# Side-chain swaps in a minibinder against MutT

The target is the DNA mismatch repair protein MutT, or possibly one domain of it. Its binding site spreads across several strands and their neighbouring loops, with an acidic stretch of helix to one side. The binder is a 69-residue miniprotein with three helices. All structures here are computer models, and every effect on binding is predicted from them, not measured.

Target sequence: MNASPFVRRGKRTVYENPWLRFEAHEMVHPTGAPGVHGVVVTPRASAAVLLDGDEVLLVQQPRYAVDAVVVEVVKGGCRPGEDALACAIRESREEAGVTAAMWTPLGTVYELPSLVEEAVHVFLGRDLSPEALEPEDVEQIAVVRMNFADALEACADGRINDAVTAVALLRAQRALATPEGP

Starting binder sequence: SRYDPEVEAEFDRTMQEMKDVANDLIDDYENAEELTQEAEDSLQLGPQLLAAVAIFGSPDGRRRYRKFR

In silico complex, binder last:
């Protein structure tokens, strides 16, 4: 990546399958020292802030590593050939059971930049409608509705502590407060 | 969509393949007769790939793989 203070000299695939790839990147550190860095390349991920009036739809995820139920925005990995917006739309249908008439991109956020190349692409979805779903064997996800201002306060005081979720909600707030934007 | 034993076995094989590659890298370093650039690279890369196995081989990783498949 030439935009950083590191200078990449080459890369090679160490392991690859249809889902993900592990690459060795030969590079020069900002100090001038040569090095190698392992990089995981995965499908892109998308996240959706689903706003229904002044309420946001979130999901509950039990996360063993932190011994808690974590409240998060809708998020998931893209399928082959699926762009980031299409992924956000699909995940909203699958996890939250809704479709949105209005989508606003909120940029990207890195989840684990020390190892993983791909970022999470964040979107704001508004004007929600229930999705008419065919019966299927998809896993049921617990959906939580929160007042949006209360969700933002929960991010500020630590009741919501998933980093992607906090960034996504903050960016949604900014987008709504700046209708014309810069 | 939910449980498919073929998909589960495929995931297990995928994670094992990654682990085997990581262990080969670590073995290459441990068996190096002298500290070469290749040995130093293996020392960096092996643990990074094991970290990827831990992250993508987690229950969340398995769920993501099911959706991908």
């Amino acid at each position: 990546m030439n935009a950083s203070p590191f200078v990449r000299r080459g890369k090679r695939t160490v392991y690859e399958n249809p889902w993900l790839r592990f690459e060795a990147h030969e590079m020069v550190h900002p100090t001038g020292a040569p090095g190698v860095h392992g990089v995981v390349v995965t499908p892109r991920a998308s996240a959706a802030v689903l706003l229904d009036g002044d309420e946001v739809l979130l999901v509950q995820q039990p996360r063993y590593a932190v011994d808690a139920v974590v409240v998060e925005v809708v998020k998931g990995g893209c399928r082959p050939g699926e762009d980031a917006l299409a992924c956000a739309i699909r995940e909203s249908r699958e996890e939250a059971g809704v479709t949105a008439a209005m989508w606003t991109p909120l940029g990207t956020v890195y989840e684990l930049p020390s190892l993983v190349e791909e970022a999470v692409h964040v979107f704001l979805g508004r004007d929600l409608s229930p999705e008419a779903l065919e019966p299927e064997d998809v896993e049921q996800i617990a959906v939580v509705r929160m007042n949006f201002a209360d969700a933002l306060e929960a991010c500020a005081d630590g009741r919501i502590n998933d980093a992607v979720t906090a960034v996504a909600l903050l960016r949604a707030q900014r987008a709504l407060a700046t209708p014309e934007g810069p | 969509s939910r449980y498919d034993p073929e998909v589960e076995a495929e995931f297990d094989r995928t994670m094992q393949e990654m682990k085997d590659v990581a262990n080969d890298l670590i073995d290459d370093y441990e068996n190096a007769e002298e500290l070469t650039q290749e040995a130093e690279d293996s020392l960096q890369l092996g643990p990074q790939l094991l970290a990827a196995v831990a992250i993508f081989g987690s229950p969340d990783g398995r769920r993501r793989y099911r959706k991908f498949r």

Each design makes one swap in the reference, the best binder so far, and is compared with it. The starting binder is the first reference.

## Helix 3 and the target's W19 loop

The F68Q variant is predicted to bind less strongly than the reference. F68, in the binder's third helix, rests against target P18, W19, P43 and P80, whereas glutamine only grazes W19. Proline and tryptophan rings offer good surfaces for an aromatic partner, and a flexible, polar amide probably cannot cover them as well.

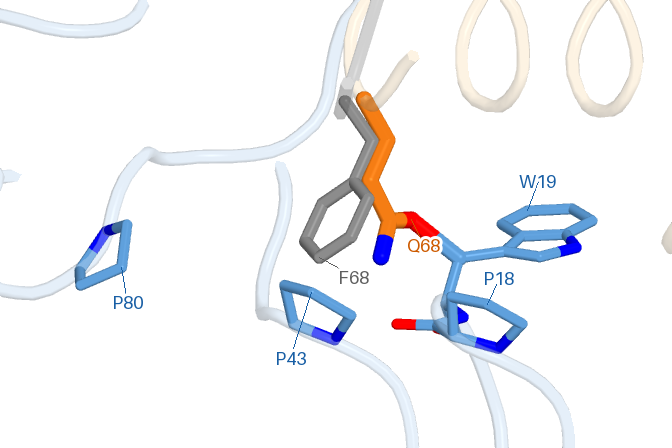
F68Q beside target P18, W19, P43 and P80, with the old side chain in gray, the new one in orange and target residues in blue. These views use one predicted model apiece and draw its polar contacts as dashes; the description keeps to bonds found in a majority of the models.

The Y65V swap hurts predicted binding badly. Binder Y65, also in helix 3, lies against target W19, which the shorter valine hardly reaches. Binder M15 and F56 lose their hold on W19 too, while binder E10 meets it and T14 picks up target Y15 and N17. The tyrosine seems to support a whole cluster around the tryptophan, and the new contacts do not make up for its loss.

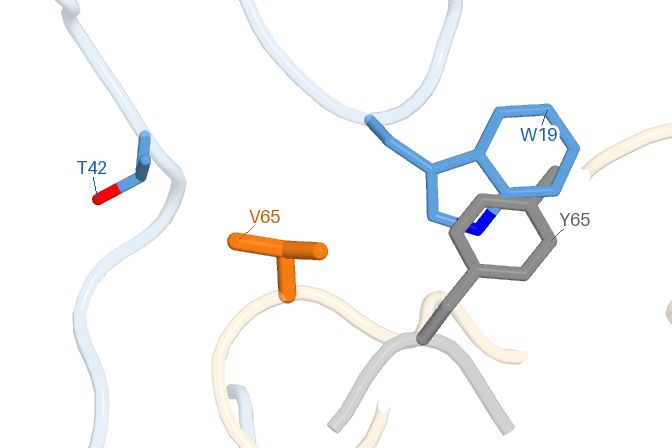
Y65V near target W19 and T42, with the old binder laid onto the new pose.

## Helix 2 and the target's strands

For L45D, computed binding is far lower. Binder L45, in helix 2, sits on a nonpolar patch formed by target F22, A24 and V36. With aspartate there, the model finds no reliable placement for the binder, so new contacts cannot be read. A likely cause is the cost of stripping water from a charged group and offering it only hydrocarbon in return.

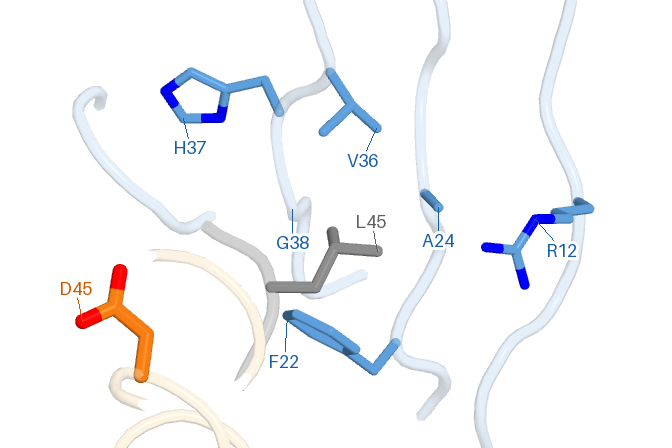
L45D laid onto the earlier pose, near target F22, A24 and V36.

For the L49E variant, the predicted strength of binding shrinks sharply. Binder L49 lies one helical turn beyond L45 and also leans on target F22. Glutamate leaves the position of the binder uncertain, which suggests that this part of the patch is just as unwelcoming to a negative charge.

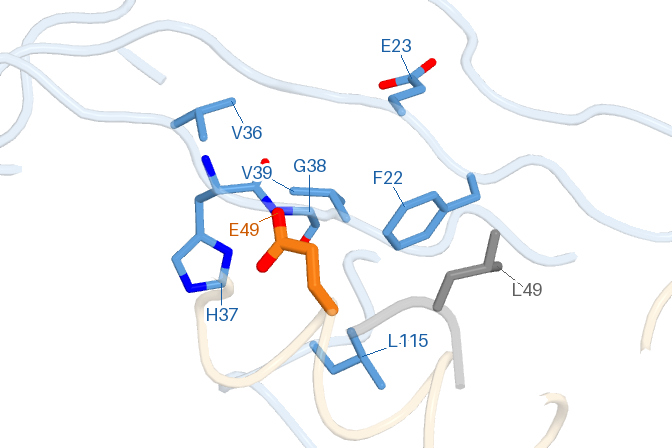
L49E laid onto the earlier pose, near target F22, H37 and L115.

The modelled effect of L49W on binding, judged against the reference, is a reduction. Tryptophan keeps the contact that leucine makes with target F22, but binder Q48 stops packing against target F22 and G38, and binder M15 loses target W19. The large ring suits the chemistry of the patch, yet its bulk may unsettle the surrounding fit.

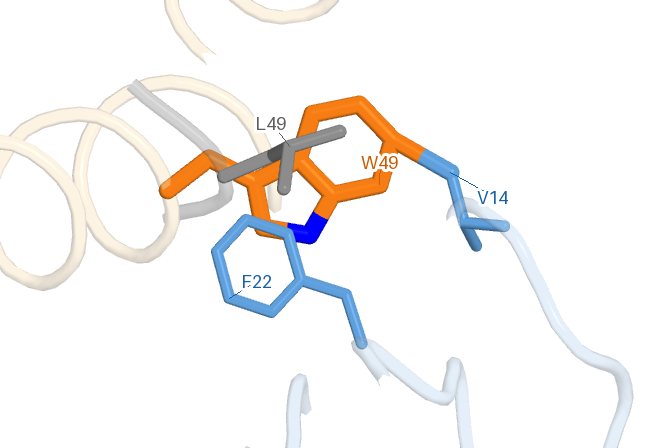
L49W beside target V14 and F22.

## Helix 1 and the main contact patches

Introducing E8D into the binder raises its predicted affinity for the target. Neither glutamate nor the shorter aspartate makes a lasting target contact from this position in helix 1. Elsewhere, binder R2 gains a salt bridge to target E136, and binder Q48 loses its packing on target G38. The effect may be indirect, and the contacts do not clearly explain it. The E8D design becomes the reference.

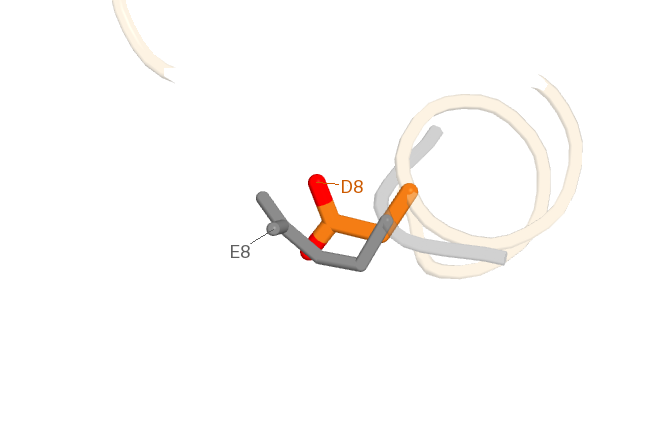
E8D, with no target residue close enough to be drawn.

The F56Y variant is expected to bind less strongly than this new reference. Binder F56, in helix 2, nestles among target W19, L20, V40, T42 and V116. Tyrosine loses V116 and keeps the rest, while binder Q48 regains target G38. In this model, the added hydroxyl may make the ring harder to seat in a mostly nonpolar pocket.

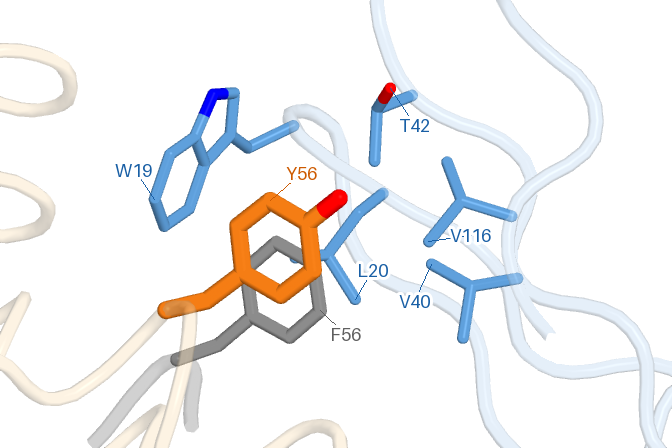
F56Y among target W19, L20, V40, T42 and V116.

The F68K swap does serious harm to predicted binding. Lysine still lies against target W19 but gives up the phenylalanine's contacts with P18, P43 and P80. A new contact between binder I55 and target L112 does not compensate. As with glutamine, a narrow chain with a polar tip appears to be a poor substitute for a flat ring.

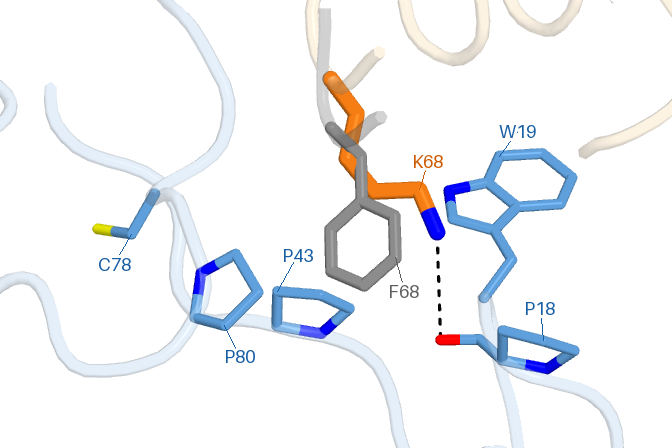
F68K near target P18, W19, P43 and P80.

For L49D, predicted binding is much lower. The leucine that rests on target F22 gives way to a short, charged side chain, and no dependable model of the complex emerges. Both acids fare alike here, so the problem is more likely their charge than their length.

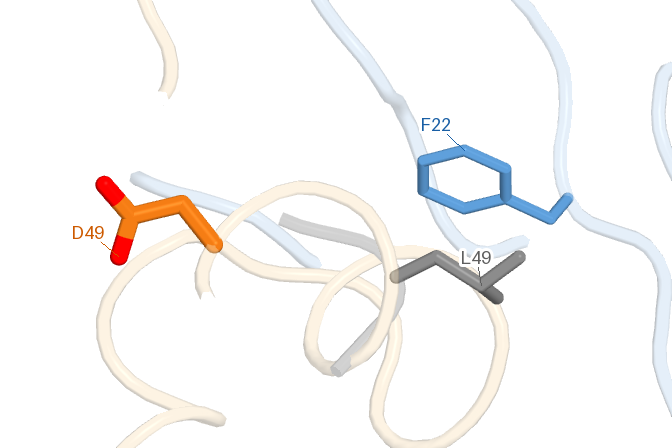
L49D laid onto the earlier pose, beside target F22.

For the L45E variant, the computed strength of binding falls steeply. Leucine covers target F22, A24 and V36, but with glutamate the binder has no convincing docked position. Reaching one carbon further than aspartate does not seem to make an acid acceptable on this patch.

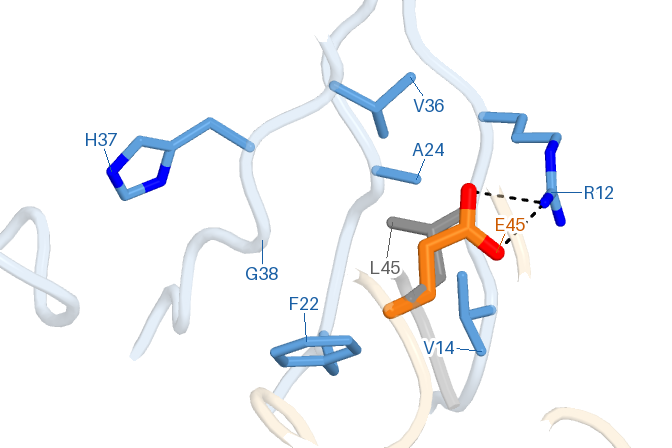
L45E near target R12, F22, A24 and V36.

## The rim and the strand face

The predicted effect of T14F on binding is an improvement. Binder T14, in helix 1, only brushes target Y15 and N17, whereas phenylalanine settles against N17 and P18. The larger ring plausibly covers loop surface that threonine leaves exposed. The salt bridge from binder R2 to target E136 disappears, so the design can improve without it. The swap is kept, making E8D+T14F the reference.

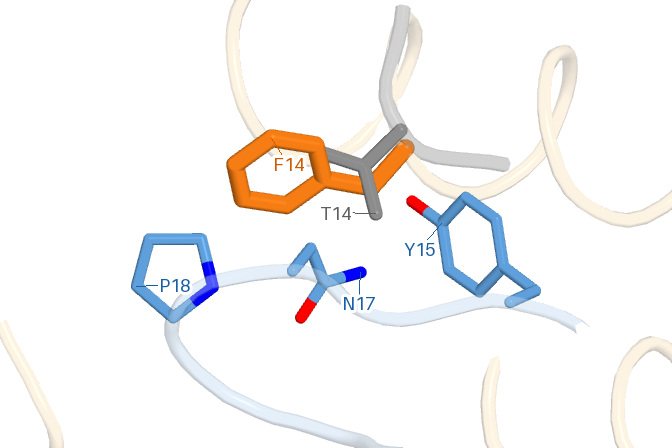
T14F beside target Y15, N17 and P18.

Introducing L45F into the binder lowers its expected affinity. Phenylalanine keeps leucine's contacts with target F22, A24 and V36 and extends to H37 and G38. However, binder Q48 loses its hydrogen bond to target H37, and binder D41 comes close to the similarly charged target E26. Extra bulk seems to disturb the polar surroundings here, so touching more of the target is not enough.

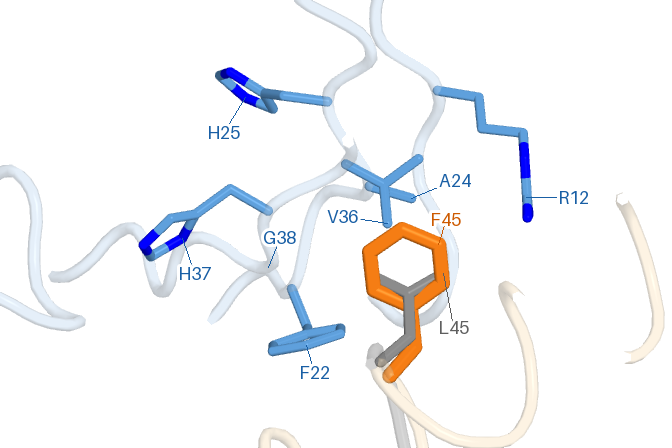
L45F near target F22, A24, V36, H37 and G38.

The S1G variant is predicted to bind about as strongly as the reference. Serine, at the binder's N-terminus, makes a backbone hydrogen bond with target E139, while glycine has no persistent contact. An exposed bond at a chain end competes with water and probably contributes little. The reference keeps its serine.

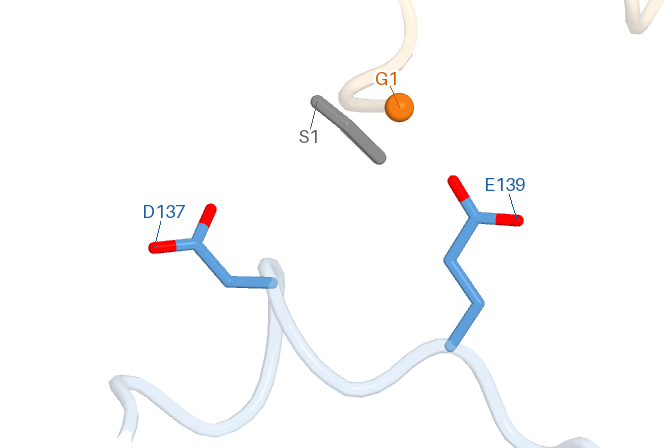
S1G near target D137 and E139.

## Around the F56 pocket and helix 3

The F56Y swap, now made in the E8D+T14F reference, is roughly neutral for predicted binding. This time tyrosine keeps all of phenylalanine's partners: target W19, L20, V40, T42 and also V116. Together, the two results suggest that the hydroxyl is tolerated when the ring stays fully seated, but brings no advantage. F56 stays.

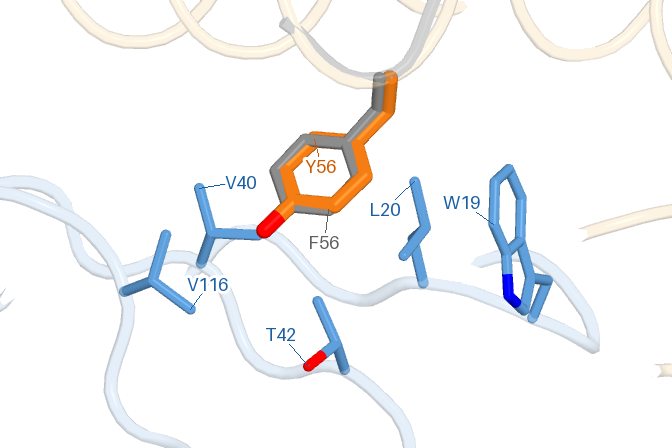
F56Y in the binder carrying F14, among target W19, L20, V40, T42 and V116.

For F68L, modelled binding is lower. Leucine touches target W19 and R79 but loses the phenylalanine's contacts with P18, P43 and P80. Glutamine, lysine and leucine all give up these prolines, which points to a need for a broad ring as well as nonpolar character.

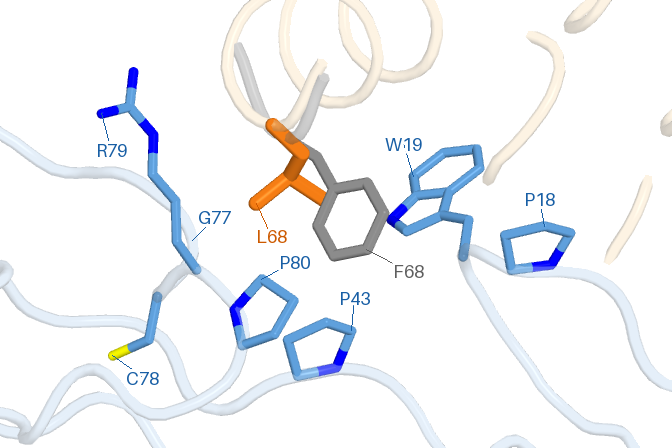
F68L near target P18, W19, P43, R79 and P80.

For the R63T variant, the predicted strength of binding holds about steady. The binder's R63, in helix 3, lies near a target arginine that also happens to be numbered 63. Threonine removes this pairing of positive charges and makes no regular contact of its own. The repulsion may be mild to begin with, perhaps because binder D60 forms a salt bridge with the same target arginine. The swap is not carried forward.

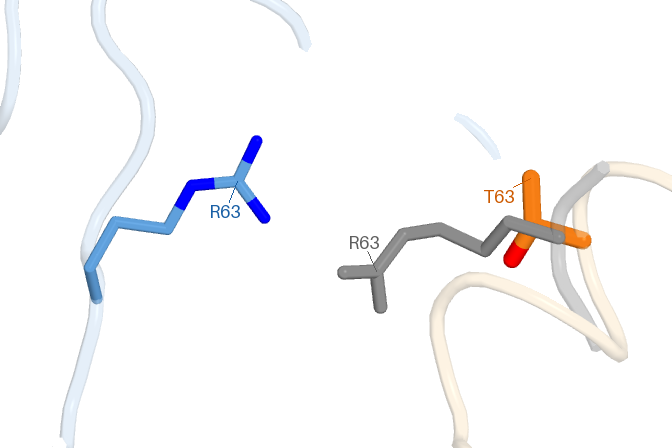
The binder's R63T swap beside the target's R63.

The computed effect of A52N on binding is a large reduction. Binder A52, in helix 2, makes only light contact with target V40 and L115. Asparagine presses against V40, while binder Q48 loses its hydrogen bond to target H37 and binder M15 loses target W19. A larger, polar group probably crowds a nonpolar gap that suits alanine.

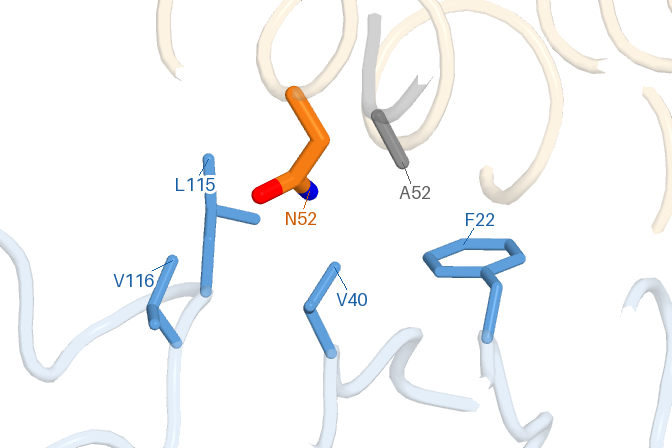
A52N among target F22, V40, L115 and V116.

## What this target wants

The best design overall is E8D+T14F. It is predicted to bind far better than the starting binder, and its interface is modelled with confidence.

Final binder sequence: SRYDPEVDAEFDRFMQEMKDVANDLIDDYENAEELTQEAEDSLQLGPQLLAAVAIFGSPDGRRRYRKFR

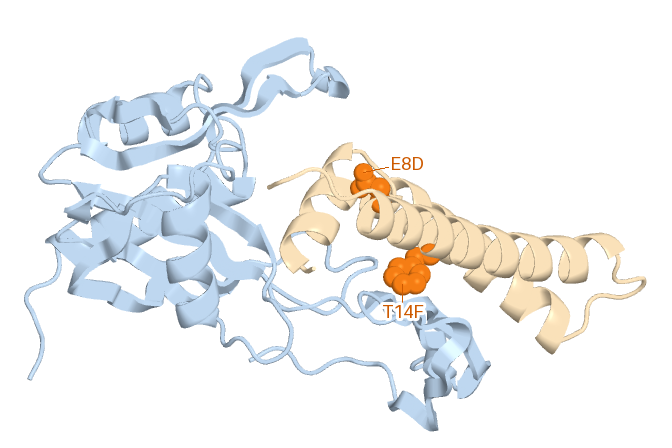
The whole final complex, with the target in pale blue, the binder in pale orange and the side chains that differ from the start as orange spheres.

The predictions favor aromatic side chains around the target's W19 loop. Binder Y65 lies on the tryptophan, F68 spans it and the nearby prolines, and F14 covers N17 and P18. Binder F56 fills the adjoining pocket, where tyrosine at best matches it. Binder F11, M15 and M18 add nonpolar contacts in this region, though no swap tests them.

On the target's strands, the predictions favor leucine at binder positions 45 and 49, with a small alanine nearby at 52. The swaps most worth avoiding are acids at 45 or 49, asparagine at 52, valine at 65 and lysine at 68. Bulky aromatics in place of either leucine, and glutamine or leucine at 68, are milder setbacks.

Among the polar contacts, the final model retains the hydrogen bond from binder Q48 to target H37 and the salt bridges from binder K67 to target E91, E94 and E95, although neither residue is tested directly. Binder positions 1 and 63 tolerate the swaps tried, and aspartate is favored at 8 for reasons that remain unclear. Above all, the predictions favor nonpolar side chains sized to fit the surfaces around target W19 and F22.